# Reading side-chain changes in a minibinder against an MqsA family antitoxin

The target is a type II toxin-antitoxin system MqsA family antitoxin.

Target sequence: MAHNYGDCSFCGGEVKEQRVELEYRYKGQLYLFENVPVGVCQQCGEKFLTAEVAKIIEHMVKTKQKWDKTITVPVAVFHKSAIV

Starting minibinder sequence: SSMIDQAIAKAAGALGFLNEELLQEFLRIAREGKASGDDEEFARKVEEFRRKMVRKLEEMPEDAGIRRIALIQLTKILQALIDKLRERARRRQ

Computed backbone of the complex, before any changes:
């Protein structure tokens, strides 16, 4: 149902749900989740992820056999000889 | 206060996701702290528990996924709880 974030634990400001993009690493892989409901404090900007959402994300990563899309991420390796 | 109770609830929610035994440990600390009315002792117990969570975070792989994020959020919530308890203790003196 609807999430109840309560007041911000840090500043007491109002927390409103926003849809955000989350990225994180798990077992050597980079994952991106779009449209994730998180609480965002309107005063200090701190973000609050509920246990319910965390469980869903974990389940998707551990069992997800089909992803909606993939993206290509450029990787640059810092090369010492280019600076010396 | 309402902020203290909300912080306790948020910490418990994160712990329920992370580890049931740690959840029960925290709930005992919170129950005893509320019953005692000794906010400084309550804060010290939460601080000890938070240090335990920080050690677990330091031992956790950087690629442990959402569980690492949840543990980080928990350590921040616990610090906020400590700060509020100590603030309340000062006002009550």
């Amino acid at each position: 149902m609807a999430h109840n974030y309560g007041d911000c634990s840090f500043c007491g400001g109002e927390v409103k749900e926003q849809r955000v993009e989350l990225e994180y690493r798990y077992k050597g892989q980079l994952y991106l989740f779009e449209n994730v409901p998180v609480g965002v404090c309107q005063q200090c900007g701190e973000k609050f992820l509920t246990a319910e959402v965390a469980k869903i994300i974990e389940h998707m990563v551990k069992t997800k056999q089909k992803w909606d899309k993939t993206i290509t991420v450029p990787v640059a390796v810092f090369h010492k000889s280019a600076i010396v | 206060s309402s902020m203290i109770d909300q912080a306790i609830a948020k910490a418990a929610g994160a712990l329920g996701f992370l580890n049931e035994e740690l959840l029960q440990e925290f709930l005992r600390i919170a129950r005893e702290g509320k019953a005692s009315g000794d906010d400084e002792e309550f804060a010290r117990k939460v601080e000890e528990f938070r240090r335990k969570m920080v050690r677990k975070l330091e031992e956790m792989p950087e690629d442990a996924g959402i569980r690492r994020i949840a543990l980080i959020q928990l350590t921040k919530i616990l610090q906020a709880l400590i700060d509020k308890l100590r603030e309340r203790a000062r006002r009550r003196q």

All structures and outcomes here are computed predictions, with no experimental measurements behind them.

1. The A64M variant probably binds far less strongly than its parent, meaning the best design so far, here the starting sequence. Binder A64 sits in a loop and only grazes target R25 and Y26. With methionine there, no reliable bound structure emerges, perhaps because a long side chain is hard to accommodate where this loop meets the target.

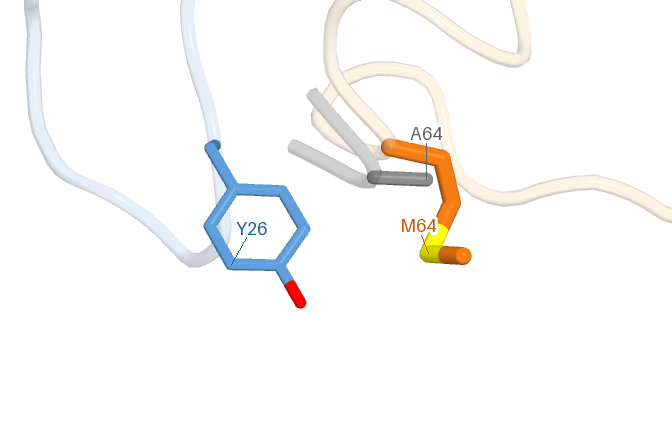
Binder change A64M beside target Y26, with the old side chain in gray, the new one in orange and the target in blue. Each close-up shows one of several predicted models, with close polar atoms joined by dashes; the text follows the consensus of the predictions, so the two can differ.

2. The design with Q6K and I66L is predicted to fall far short of the parent. Binder Q6, in helix 1, hydrogen-bonds to the backbone of target D7, while binder I66, in helix 4, nestles against target Y24, L49, A54, I57 and E58. The variant cannot be placed on the target with confidence, and this design alone cannot say which change is responsible.

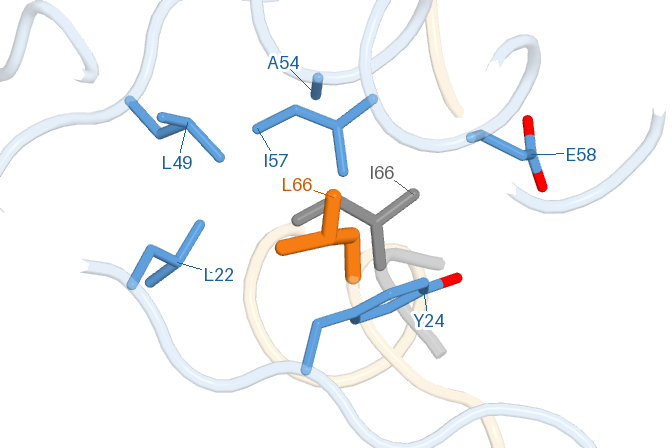
Binder change I66L among target L22, Y24, L49, A54, I57 and E58.

3. For F17Y with A64W, the computed verdict is much worse binding. In the parent, binder F17 lies against a target helix at A54, K55 and E58. Tyrosine adds a hydroxyl to that ring, and tryptophan puts a very large group in the binder loop near target R25 and Y26. Either could explain why the variant has no dependable binding geometry.

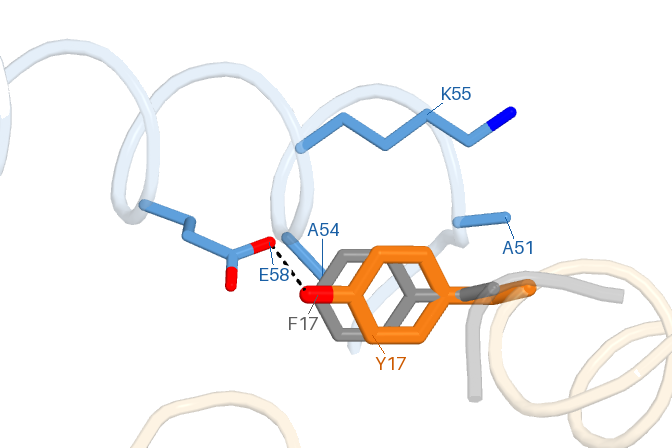
Binder change F17Y with target A51, A54, K55 and E58.

4. The binder bearing I66L alone is expected to stick to the target far less well than the parent. Leucine is as large and as hydrophobic as isoleucine, but it branches one carbon farther from the backbone. That is enough to leave the complex uncertain, which suggests that the surface around target Y24, L49 and I57 is selective about shape.

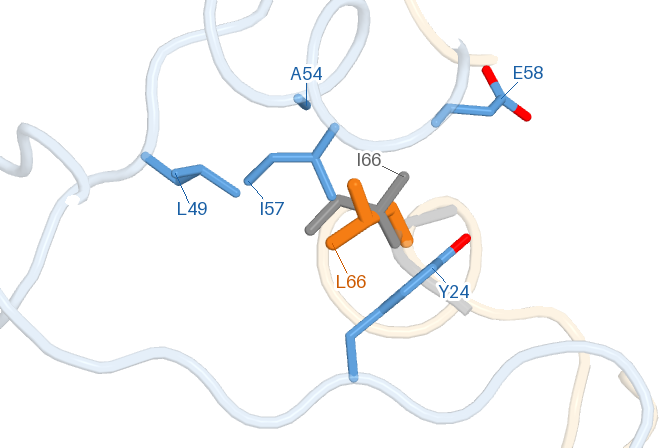
Binder change I66L with target Y24, L49, A54, I57 and E58.

5. With A80T, the binder is a much weaker predicted hit than the parent. The methyl group of binder A80, in helix 4, rests against target loop residues S9 and F10. The threonine variant yields no trustworthy arrangement of the chains. Its branched side chain may crowd this close approach, and threonine is also less comfortable in a helix.

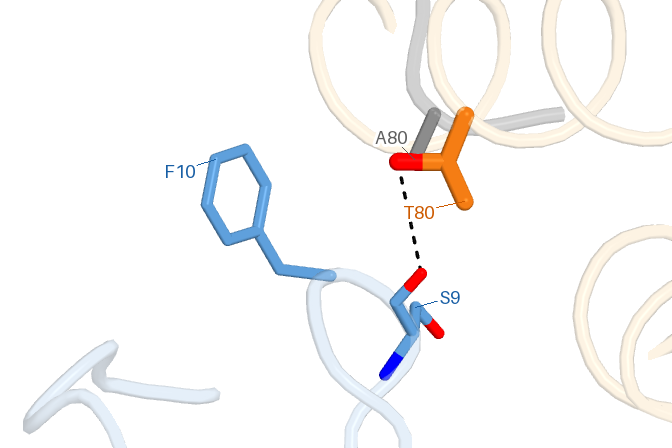
Binder change A80T next to target S9 and F10.

6. Predicted affinity is severely compromised by F17D. The binder gives up the aromatic ring that covers target A54, K55 and E58, and its position on the target becomes unclear. A short, charged aspartate probably cannot replace that broad nonpolar surface, and it may be repelled by target E58. The starting sequence remains the parent.

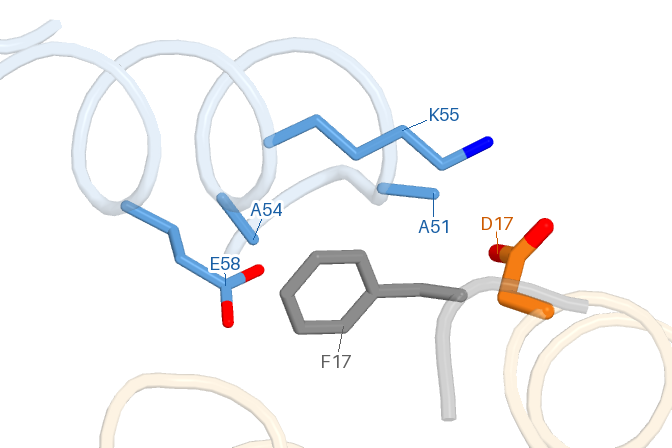
Binder change F17D alongside target A51, A54, K55 and E58.

7. The A70M variant probably binds far more strongly than the parent. Binder A70, in helix 4, makes no consistent contact, whereas methionine reaches target L49 and A54. Binder I66 already touches those residues, so the long, flexible side chain seems to extend an existing hydrophobic cluster. A70M is carried forward in the new parent.

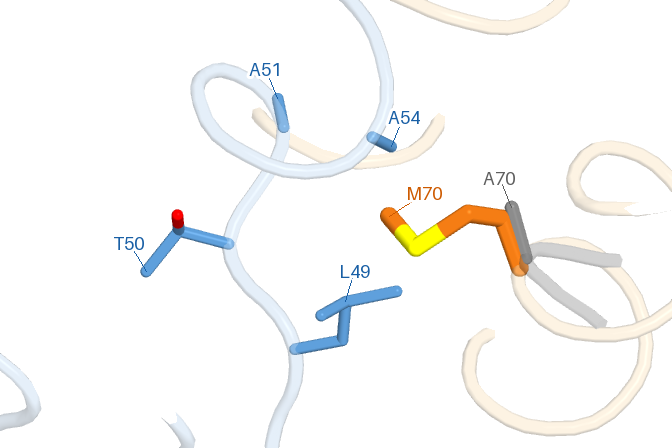
Binder change A70M with target L49, T50, A51 and A54.

8. Set against this parent, I77P underperforms by a wide margin in the predictions. Binder I77 only brushes target S9 and F10, and proline keeps a faint touch on S9. The losses spread, though: binder M70 leaves target L49, binder A80 leaves target F10, and binder M3 leaves target G12. Binder K10 picks up target G6, which does not compensate. Proline lacks the backbone NH that a helix relies on, so it plausibly distorts helix 4.

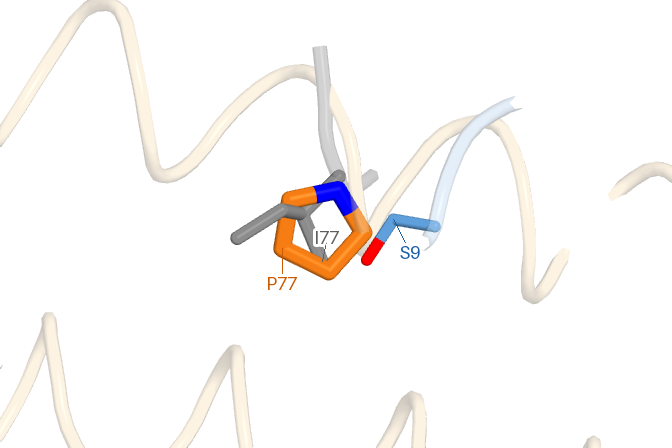
Binder change I77P near target S9.

9. The verdict on T75I together with K84S is improved predicted binding. Both positions are in binder helix 4. Neither threonine nor isoleucine at 75 holds a contact with the target, and serine at 84 drops the lysine's glancing approach to target S9 and F10. The contacts do not explain the gain, and neither change can be credited alone. Both join A70M in the parent.

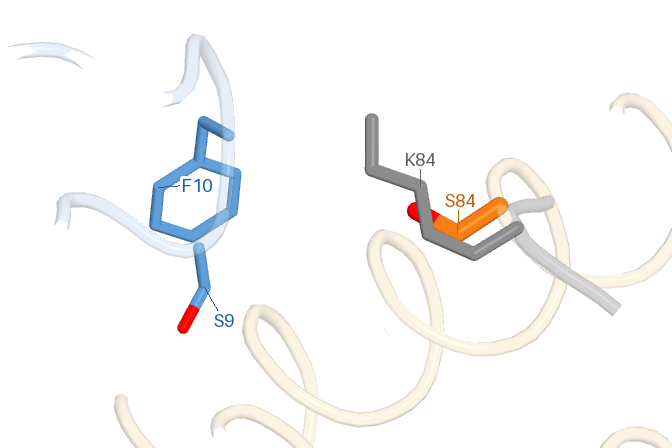
Binder change K84S with target S9 and F10.

10. A binder carrying I66N is modelled as holding the target far more weakly than the parent does. Asparagine brings a polar amide to the spot where isoleucine meets target Y24, L49, A54, I57 and E58, and no convincing complex results. Together with the leucine result, this suggests a site that depends on isoleucine's particular nonpolar shape.

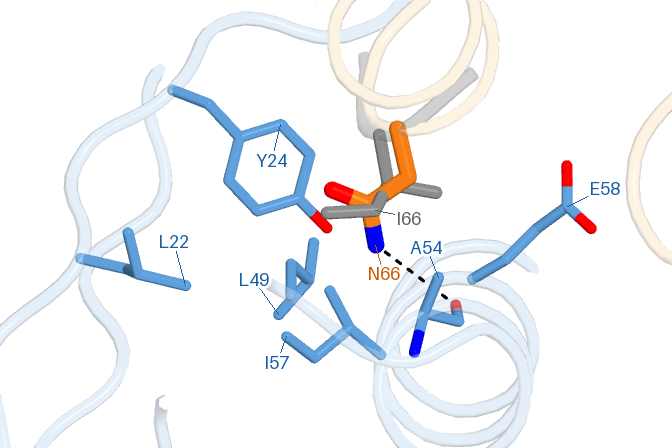
Binder change I66N among target L22, Y24, L49, A54, I57 and E58.

11. With I69R, the binder is predicted to be about as good a hit as the parent. Binder I69, in helix 4, leans on target Y24, while arginine lies against target L49 instead. Arginine has a long hydrocarbon stem beneath its charged tip, so one packing contact may simply stand in for another. The parent keeps I69.

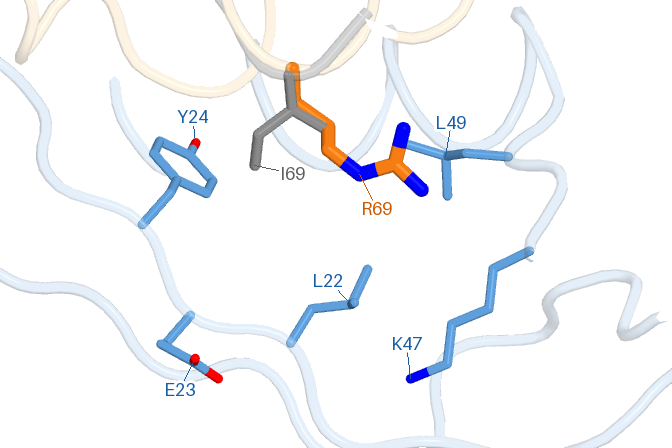
Binder change I69R with target L22, E23, Y24, K47 and L49.

12. Computed affinity drops sharply with G65Y. Binder G65, in the loop before helix 4, forms a backbone-to-backbone hydrogen bond with R25 on a target strand. Tyrosine touches target Y24, but that bond disappears. Binder D63 also loses its packing with target R25 and Y26, as does binder M3 with target S9. Having no side chain probably lets glycine bring the loop close to the strand.

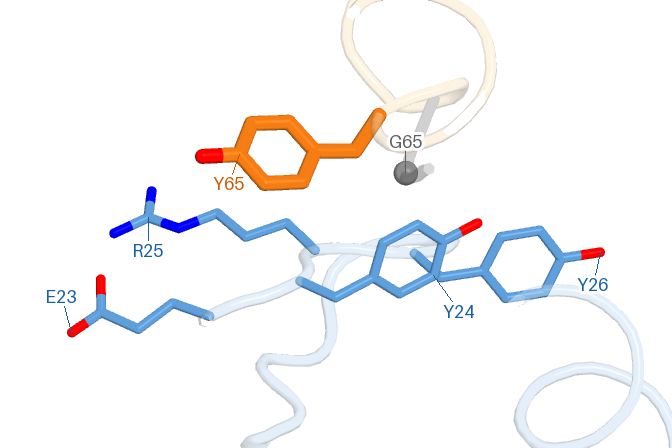
Binder change G65Y beside target E23, Y24, R25 and Y26.

13. The Q73S variant is expected to bind much less strongly than the parent. From helix 4, binder Q73 lies across target F48 and L49 and hydrogen-bonds to the L49 backbone. Serine keeps no lasting contact with the target. It can form hydrogen bonds too, but it appears too short to bridge this gap.

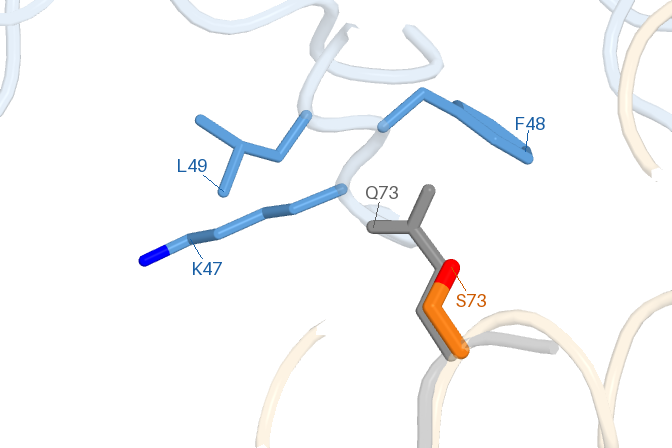
Binder change Q73S with target K47, F48 and L49.

14. The pairing of G65L and I77Y ranks far below the parent in predicted binding. Leucine replaces the binder glycine that bonds to target R25, and tyrosine replaces an isoleucine that just skims target F10. No well-defined complex is obtained. Trouble in the loop would agree with the G65Y result, but the share due to I77Y is unknown.

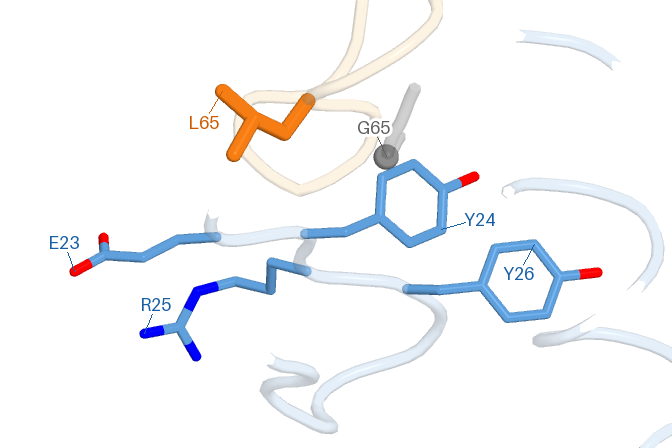
Binder change G65L beside target E23, Y24, R25 and Y26.

15. For D63P with I69V, the modelled verdict is greatly worsened binding. Binder D63 sits against target R25, Y26 and K27, pairs its backbone with that of K27, and hydrogen-bonds to the backbone of target G28. Proline keeps none of this, and the bond from binder G65 to target R25 goes too, along with binder M3's contact with target S9. Valine at 69 gives up target Y24 and scarcely reaches target L49. A detached loop is a plausible cause, though the changes are not separated.

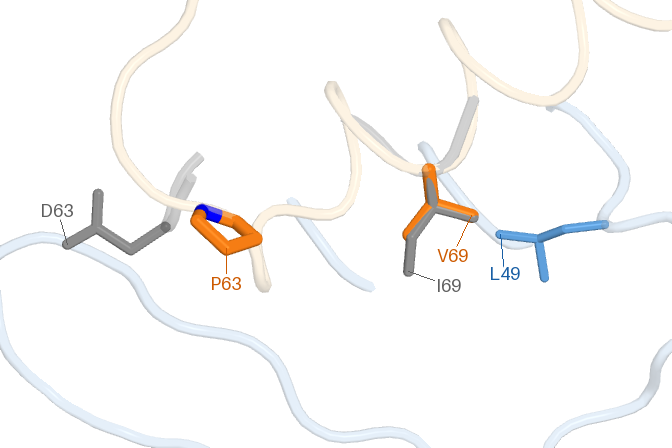
Binder changes D63P and I69V near target L49, with the old binder laid onto the new pose.

16. The binder bearing G13D is predicted to stick to the target better than the parent. Binder G13, in helix 1, hardly meets target A51, whereas aspartate rests against it and hydrogen-bonds to its backbone. Binder F17 now reaches target A51 as well. Binder Q6 loses a hydrogen bond to target D7 but keeps its bond to that residue's backbone. Target A51 begins a helix, where exposed NH groups often welcome a carboxylate, which may explain the gain. G13D is carried forward.

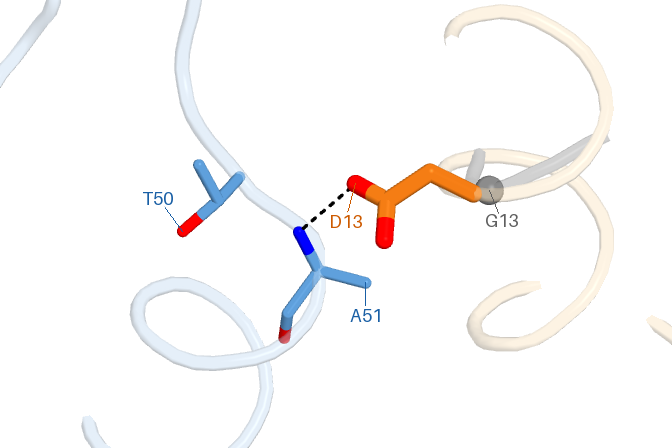
Binder change G13D with target T50 and A51.

17. With Q6K alone, the binder is a weaker computed hit than the parent. Glutamine's hydrogen bond to the backbone of target D7 gives way to packing and a salt bridge with the same residue. Meanwhile, binder M3 and A80 both lose contact with target S9. Surface salt bridges compete with water and are often worth little, so this one may not repay what is lost. Q6 stays.

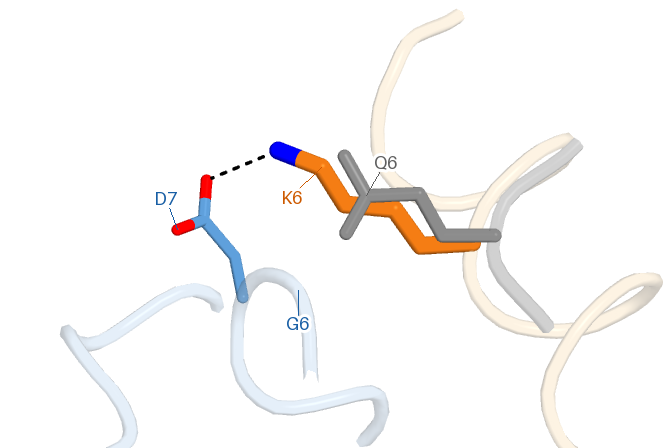
Binder change Q6K near target G6 and D7.

18. Expected affinity is heavily compromised by Q6M together with D13L. Methionine touches target G6 but loses the bond to the D7 backbone. Leucine cannot hydrogen-bond through its side chain and only grazes target A51, which binder F17 also leaves. Binder M3 shifts from target S9 to F10 and C11. The missing hydrogen bonds are a reasonable explanation, although the cost cannot be divided between the changes. Neither is kept.

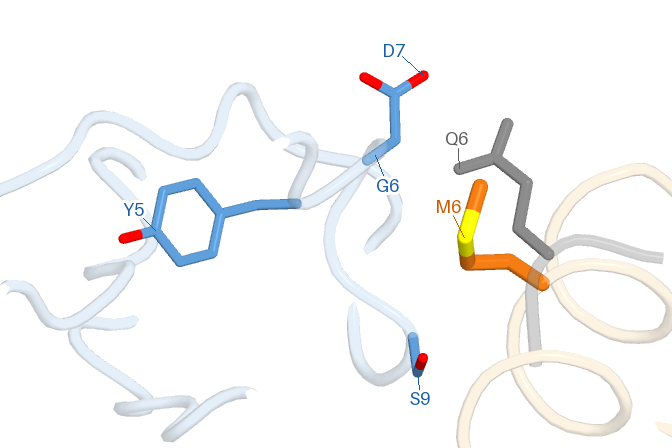
Binder change Q6M with target Y5, G6, D7 and S9.

The best design overall is design 16, which carries G13D, A70M, T75I and K84S. It is predicted to bind far better than the starting sequence, and its interface is modelled with confidence.

Final sequence: SSMIDQAIAKAADALGFLNEELLQEFLRIAREGKASGDDEEFARKVEEFRRKMVRKLEEMPEDAGIRRIMLIQLIKILQALIDSLRERARRRQ

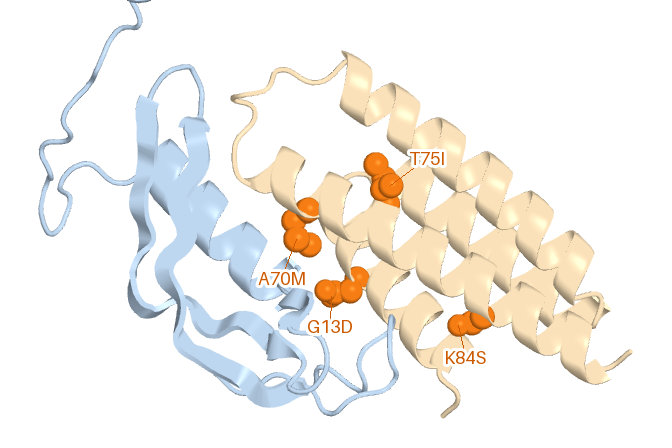
The whole final complex, with the target in pale blue, the binder in pale orange and the side chains that differ from the start as orange spheres.

So what does this target want from a binder? The predictions favor well-fitted hydrophobic side chains over target Y24, L49 and the helix bearing A54. That means isoleucine at binder position 66, a long methionine at 70 and a phenylalanine ring at 17. Binder position 69 is more forgiving, accepting arginine about as well as isoleucine.

Around that core, the predictions favor hydrogen bonds to the target's backbone: binder Q6 to target D7, binder D13 to target A51, and binder Q73 to target L49. The binder loop does best with D63, a small A64 and G65, lying along target R25 to G28. A small alanine at binder position 80 suits target S9 and F10. The final model also has binder K10 bonding to the backbone of target Y5 and D7, and salt bridges from binder R67 and K76 to target E58 and E46 respectively, though no design tests these positions.

The predictions disfavor bulk at binder positions 64 and 65, threonine at 80, proline at 77 within helix 4, and short polar replacements at 17, 66 or 73. They also caution against trusting a change because it sounds sensible: leucine for isoleucine at 66 carries a large predicted cost, and trading the backbone hydrogen bond at 6 for a salt bridge weakens predicted binding too.